# Reading the interface of a minibinder against a ChsH2 OB-fold protein

A methionine lies on one of the target's strands, its flexible, greasy side chain in a patch shared with a leucine and a valine. The target was a ChsH2 C-terminal OB-fold domain-containing protein from Pseudomonadota, and its partner was a 63-residue minibinder. All structures and outcomes here are computational predictions, and none was confirmed by experiment.

Target sequence: MTETPETSGGPEATFQAYLAEGRFMLQRSRSSGTFVFYPRRLAPGSGADDLEWVEASGRGTVYSTTVVRQRPDKGGDYNVALIDLEEGPRMMSRVTGLAPDQVRIGMAVEAEIGAIDGKTAILFRPA

Starting binder: QDEDFSEEDFKRFAKRFQKSNPKYFKNIKSAEELSRKVKKLLKRIIKKGGIGFEPIPESELED

Computed backbone of the complex, before any changes:
């Protein structure tokens, strides 16, 4: 059952509420079948109010990657990447589970729910 | 500086970022201008705790 969690906010808050339940959800336009990310109210292009929440497969491919250099006492270097989701949308996230400079364009990854600075987030690890 | 990017790797990242969001990066005159704009946007996304990429209101892209 993909019932929307109770929230006092908009689509971004709903996405975060799903993450808190351990679920990575994408939106899909009912009329076009097109998946959407980042969370929004209206379908891109058409402007239709027909987005529904659908559980993501979690599979993706690294489209682009960079290293953010950070002092060790602040957590050290980390990866930032653009991920092509299997469902179509491209999203920004971080690839973990290997050295941040070992992430390569074309690498297969899978989603995991983790945290960035204490906030729940979708991260990716090598598949 | 505590947060910095590998200059060459970041230029490639920025070009691919631009290709993913062409309407937000119109009239860019140089690779250096592109890199500066992408760095600014990326830092704002990271600071908001965002893992998102799409779409940021135009008011948040202008500084």
């Amino acid at each position: 059952m993909t019932e929307t969690p109770e929230t006092s906010g908009g689509p971004e808050a709903t996405f975060q509420a799903y993450l808190a339940e351990g679920r990575f959800m994408l939106q899909r336009s009912r009329s076009s079948g097109t998946f959407v990310f980042y969370p929004r109210r209206l379908a891109p292009g058409s402007g239709a109010d027909d987005l529904e929440w659908v559980e993501a497969s979690g599979r993706g491919t690294v489209y682009s990657t960079t290293v953010v250099r950070q002092r060790p006492d602040k957590g050290g270097d980390y990866n930032v990447a653009l991920i092509d989701l299997e469902e179509g949308p491209r999203m920004m996230s971080r690839v973990t589970g290997l050295a941040p400079d070992q992430v390569r364009i074309g690498m297969a990854v899978e989603a995991e729910i983790g945290a960035i600075d204490g906030k729940t987030a979708i991260l990716f690890r090598p598949a | 500086q505590d947060e910095d990017f590998s200059e060459e790797d970041f230029k490639r990242f920025a070009k691919r970022f631009q290709k993913s969001n062409p309407k937000y990066f119109k009239n860019i005159k140089s690779a250096e201008e592109l890199s500066r704009k992408v760095k600014k946007l990326l830092k704002r996304i990271i600071k908001k705790g965002g893992i998102g990429f799409e779409p940021i209101p135009e008011s948040e892209l202008e500084d």

That methionine, target M92, initially touched binder L42 and I45 in the second helix and F53 in the following loop. The binder's first helix laid F10, F13 and R16 along target Y63 to T66, while its N-terminal loop ran past target V68 and R69. Each variant was compared with the parent sequence, the best design up to that point.

## S6D/F53Q

The bottom line on S6D/F53Q was improved predicted binding. Binder F53 had rested on target L82 and M92, whereas Q53 lay against F37, Y38 and M91, and binder F17 now reached M92. In the N-terminal loop, S6 had only grazed target V67 and R69, and D6 held no lasting contact, although binder D9 gained a hydrogen bond to target T66. Neither substitution could be credited alone, and both entered the parent sequence.

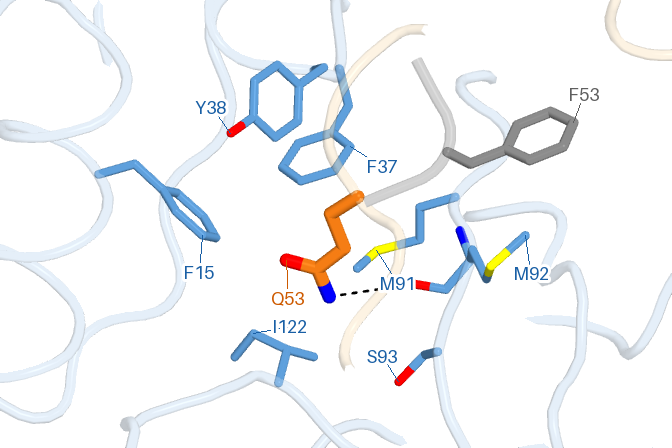
F53Q near target F37, Y38, M91 and M92, with the earlier binder overlaid on the new pose, the old side chain gray, the new one orange and target residues blue. Each close-up shows one of several predicted models, with close polar atoms joined by dashes; only those that persist from model to model count as bonds in the text.

## L42A/G50I

The L42A/G50I variant's predicted grip on the target was looser than before. Binder A42 still touched target M92, but alanine offers much less nonpolar surface than leucine. In the loop, G50 gave up a backbone hydrogen bond to target R94, and I50 settled against F15, F37 and Y38, while binder Q53 lost F37. Thinner helix packing or a rearranged loop could have been responsible. The parent sequence was kept.

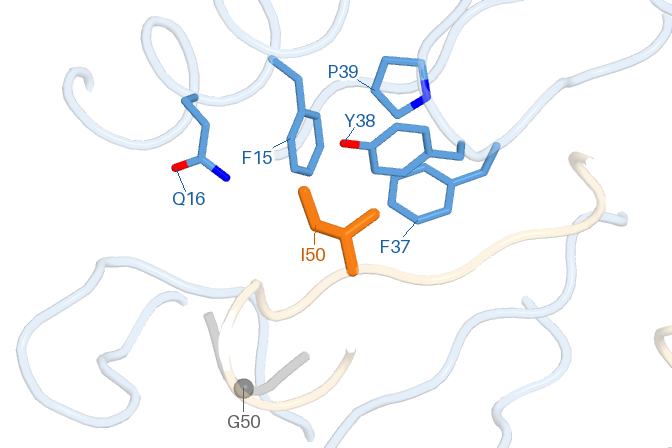
G50I beside target F15, F37 and Y38, with the parent overlaid on the new pose.

## F13A/P55L

The F13A/P55L form of the binder was predicted to grip the target far less tightly, and no reliable pose emerged. Binder F13 had covered target S64, T65 and T66, a stretch of small side chains that lets a ring lie close to the strand. Alanine probably could not fill that space. Binder P55 had no persistent contact at this stage, but proline restrains a loop, so its loss may also have mattered.

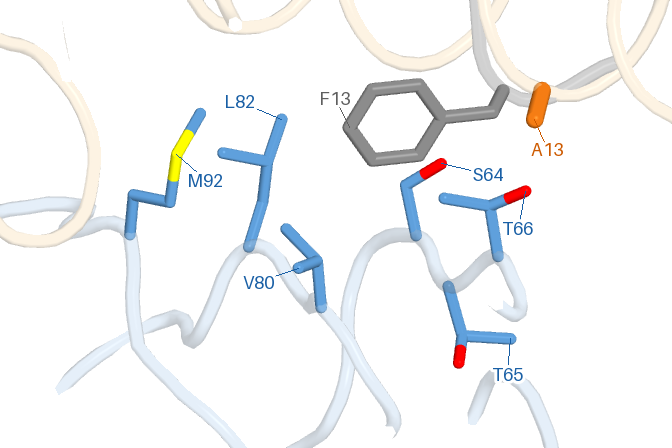
F13A near target S64, T65, T66 and L82, with the variant placed on the parent's pose.

## F13W/P55A

For F13W/P55A, the bottom line was much poorer predicted binding. Binder W13 kept target S64 to T66 and extended to V80 and M92, but the pose shifted, pulling binder E3 off target V68 and F10 off T66. A55, like the proline, had no regular partner. The larger ring may have displaced its neighbours, a reminder that extra contacts at one position can accompany a worse interface overall.

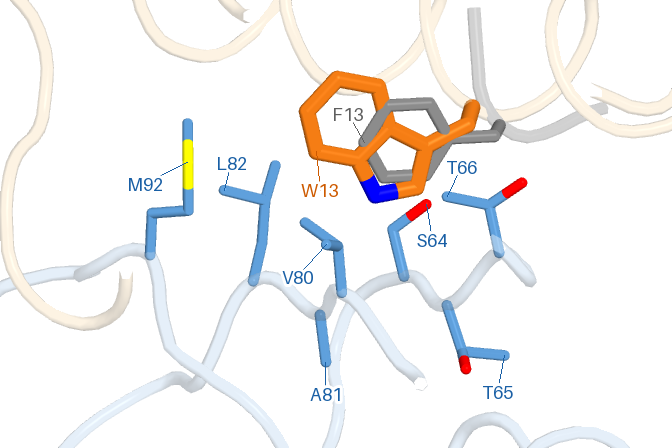
F13W among target S64, T65, T66, V80 and M92.

## F10E/F13W

With F10E/F13W, the modelled grip was far looser than before, and the binder could not be placed reliably. Binder F10 and F13, about one helical turn apart, had both leaned on target T66. This variant put a charge in place of one ring and enlarged the other. Because P55 was intact, the result strengthened the inference that this aromatic face mattered in its own right.

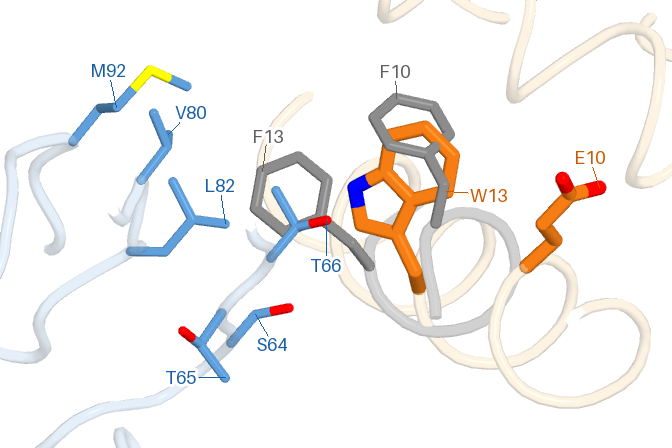
F10E and F13W near target S64, T65 and T66, with the variant placed on the parent's pose.

## R16V/I51H

The R16V/I51H form was expected to hold the target much less tightly, and it too lacked a trustworthy pose. Binder R16 had hydrogen-bonded to the backbone of target Y63 while lying against Y63, S64 and I105. Valine has neither that reach nor a side-chain donor. In the loop, binder I51 had nestled against target I116 and A121, nonpolar neighbours that probably suit histidine less well. Either loss could have been decisive.

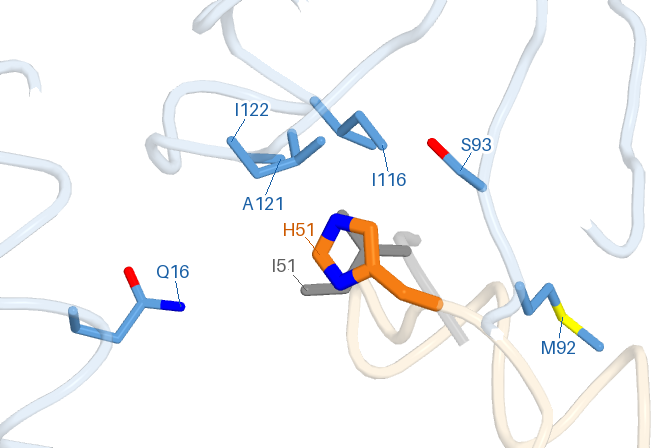
I51H near target M92, I116 and A121, with the variant placed on the parent's pose.

## F13A/L42N

The bottom line on F13A/L42N was poorer computed binding. The pose shifted, and binder A13 left target S64 to T66 for Y63 and a backbone hydrogen bond to R90. Binder N42 left target M92, touching V80 and hydrogen-bonding to Y78, while L41 took over at M92. The N-terminal loop lost its hold on target V68 and R69. The new polar contacts apparently did not repay the loss of hydrophobic anchors, and the parent sequence still carried only S6D/F53Q.

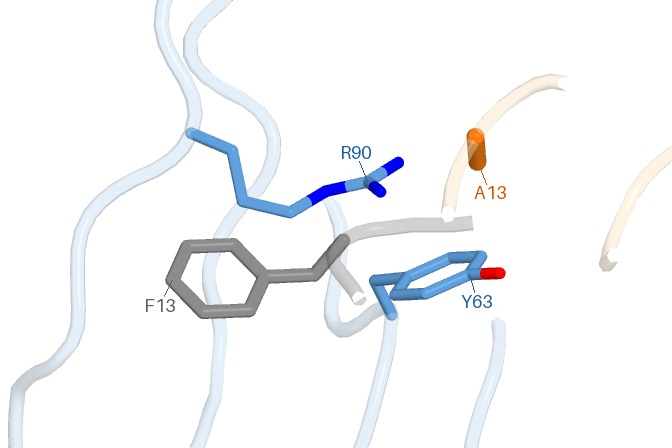
F13A with target Y63 and R90, the parent overlaid on the new pose.

## E3F/L61F

The E3F/L61F variant's predicted grip was tighter than before. Binder position 3, in the N-terminal loop, touched target V68 both before and after, but a phenyl ring is a more natural partner for valine than a charged glutamate. Position 61, in the tail, had no stable contact as either residue. E3F was therefore the likelier contributor, though it was never tested alone. Both substitutions were carried forward.

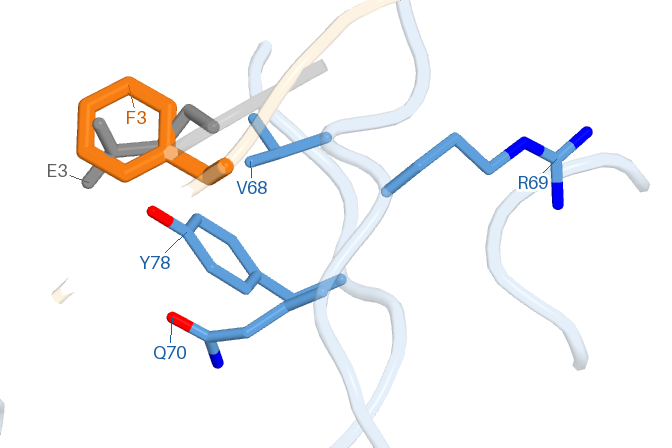
E3F beside target V68, R69, Q70 and Y78.

## D9S/Q18R

The D9S/Q18R form was predicted to grip the target about as tightly as the parent. In the first helix, binder S9 preserved the hydrogen bonds D9 had made to target T66 and the backbone of V67, suggesting that a small polar group sufficed without a charge. Binder D6 gained a backbone hydrogen bond to V67, and position 18 stayed clear of the target. Neither substitution was retained.

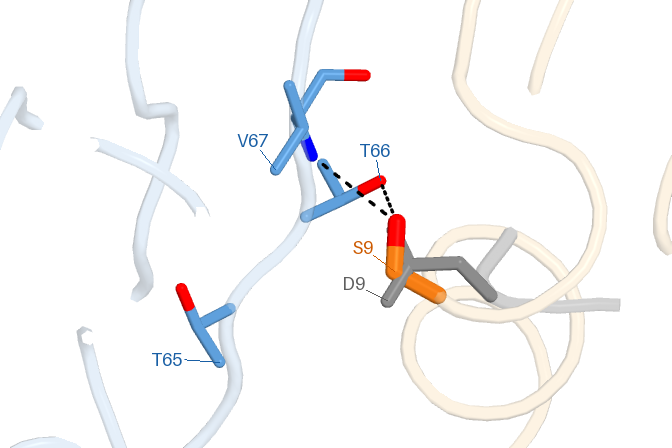
D9S beside target T65, T66 and V67.

## P22K/E62Q

P22K/E62Q left predicted binding essentially unaffected. Binder position 22 lay in the loop after the first helix and position 62 in the tail, and neither engaged the target consistently before or after. Changes of charge away from the interface seemed to matter little here, and the parent sequence stood.

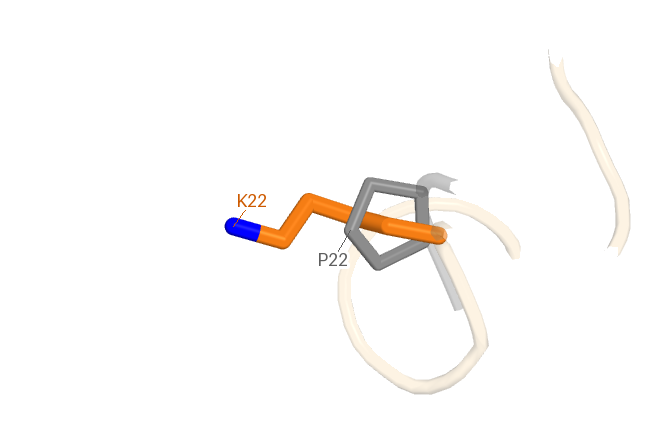
P22K, with no target residue near enough to be drawn.

## D9S/G50K

For D9S/G50K, the computed grip was tighter than before. Binder S9 again kept the hydrogen bonds to target T66 and V67, and D6 again paired with the V67 backbone. Neither G50 nor K50 held a persistent contact in this comparison. Since D9S had made little difference alongside Q18R, the lysine was a plausible contributor, but the contacts did not explain the gain. Both substitutions joined the parent sequence.

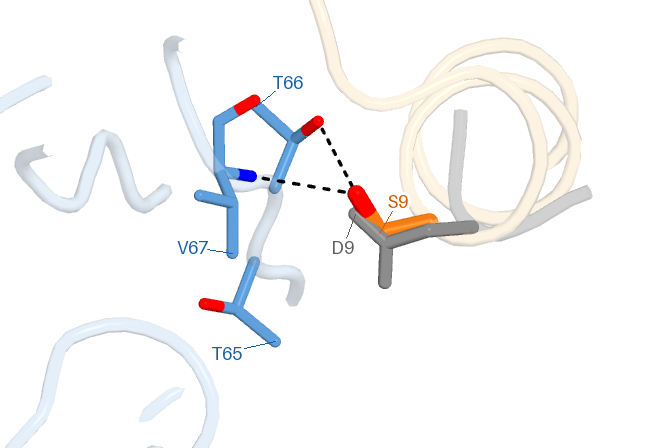
D9S with target T65, T66 and V67.

## D6R/P55M

The D6R/P55M form was predicted to grip the target far less tightly. By now binder D6 formed a salt bridge with target R69. R6 bridged to target D101 instead, but remained beside the like-charged R69, and binder S9 lost its bond to the V67 backbone. Binder P55 had come to rest on target F37, Y38 and P39, and M55 kept these while adding E12. Charge repulsion or a floppier loop could have explained the drop.

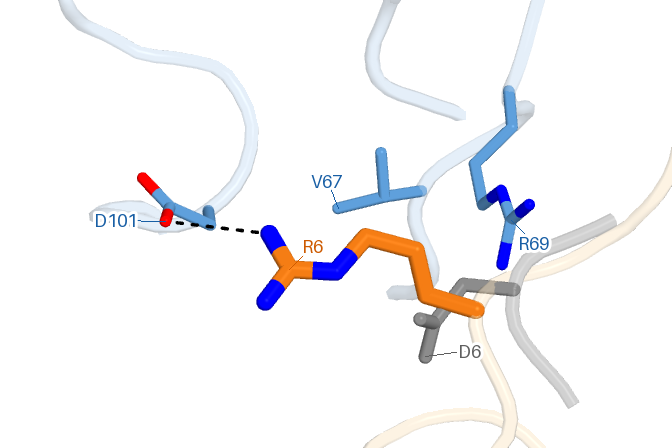
D6R among target V67, R69 and D101.

## R12Y/E54N

The bottom line on R12Y/E54N was little change in predicted binding. In the first helix, binder Y12 leaned on target I105 as R12 had, suggesting that this contact did not need a charge. In the loop, binder E54 had hydrogen-bonded to target Q16, whereas N54 touched F15 and P39, and binder K50 gained a salt bridge to target E12. These exchanges may have balanced out, and neither substitution was kept.

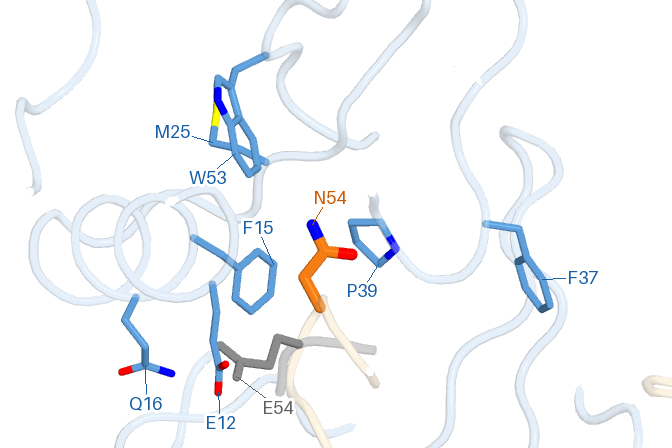
E54N near target E12, F15, Q16 and P39.

## G49K/I51E

The G49K/I51E variant's modelled grip was looser than before. Binder G49 had made a backbone hydrogen bond to target K119, while K49 formed a salt bridge with D117. Binder I51 had lain against target M92, S93 and I116, and E51 stayed by M92 and I116 while bridging to R94. Binder F17 lost target M92 and L42 lost V80, although I56 reached M92. The salt bridges probably could not offset placing a carboxylate on a greasy patch, so the parent sequence remained.

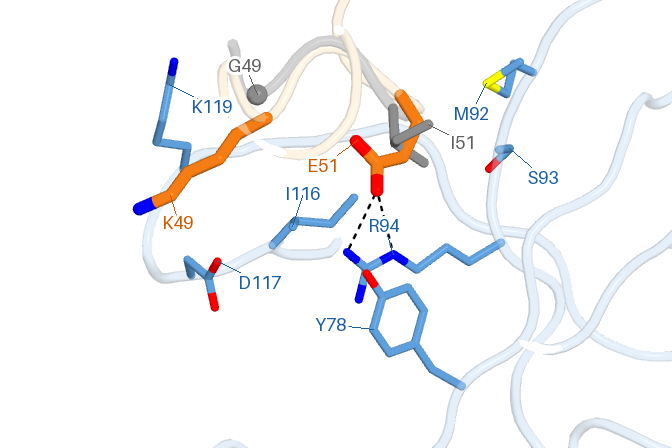
G49K and I51E near target M92, R94, I116, D117 and K119.

## D4E/R12V

The D4E/R12V form was expected to grip the target about as tightly as before. Binder position 4 bonded to target R69 backbone to backbone, which glutamate could do as well as aspartate. Binder V12 only brushed target S64 and I105, where R12 had rested on I105, so that contact appeared dispensable. The parent sequence was unchanged.

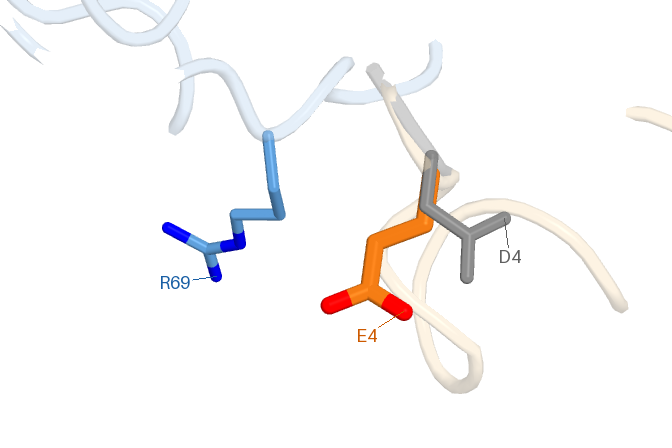
D4E beside target R69.

## E54G/E62Q

E54G/E62Q came out with improved predicted binding. Binder G54 gave up the hydrogen bond from E54 to target Q16 and only skimmed F15 and F37. Around it, binder Q53 reached target Q16, P57 reached E12, and K50 formed a salt bridge with E12. Q62 remained free of the target and had made little difference alongside P22K. Glycine may therefore have let the loop settle more closely, since the K50 bridge had also appeared with E54N without a gain. Both substitutions were kept.

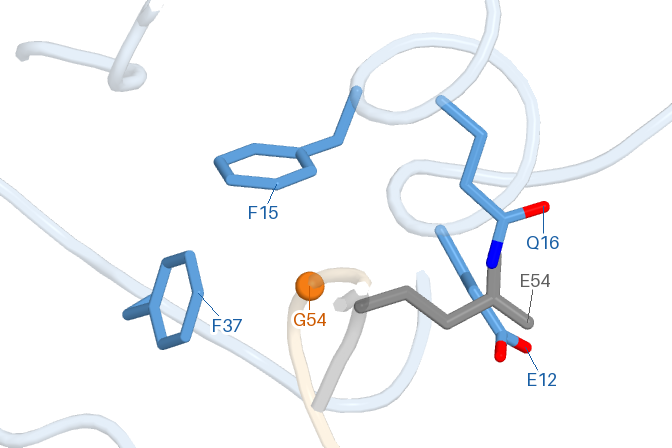
E54G near target E12, F15, Q16 and F37.

## What this target wants from a binder

The best design carried E3F/S6D/D9S/G50K/F53Q/E54G/L61F/E62Q. Its interface was modelled with confidence, and its predicted binding was far better than that of the starting binder.

Final binder: QDFDFDEESFKRFAKRFQKSNPKYFKNIKSAEELSRKVKKLLKRIIKKGKIGQGPIPESEFQD

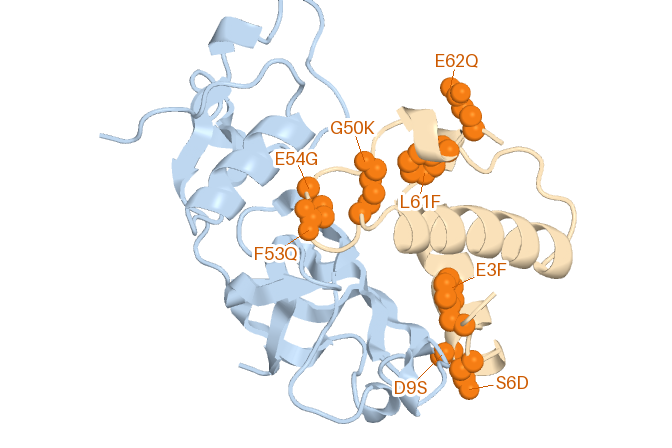
The final complex, with the target pale blue, the binder pale orange and side chains that differ from the start as orange spheres.

The predictions favored phenylalanines at binder positions 10 and 13 over target S64 to T66, with R16 reaching Y63. They favored hydrophobic side chains at binder 17, 42, 45 and 51 around target M92. Along target T66 to R69, the preferred arrangement combined backbone pairing with an aromatic residue at binder 3, an acid at 6 and a small polar residue at 9. In the C-terminal loop, it included K50 near target E12, Q53, a flexible G54 and P55 against target F37 to P39. Binder positions 4, 12, 18, 22 and 62 appeared tolerant.

Because substitutions came in pairs, the cautions remain inferences. The predictions argued against shrinking or enlarging binder F13, trimming L42 or R16, making position 42 or 51 polar, putting a positive charge at 6, and replacing P55.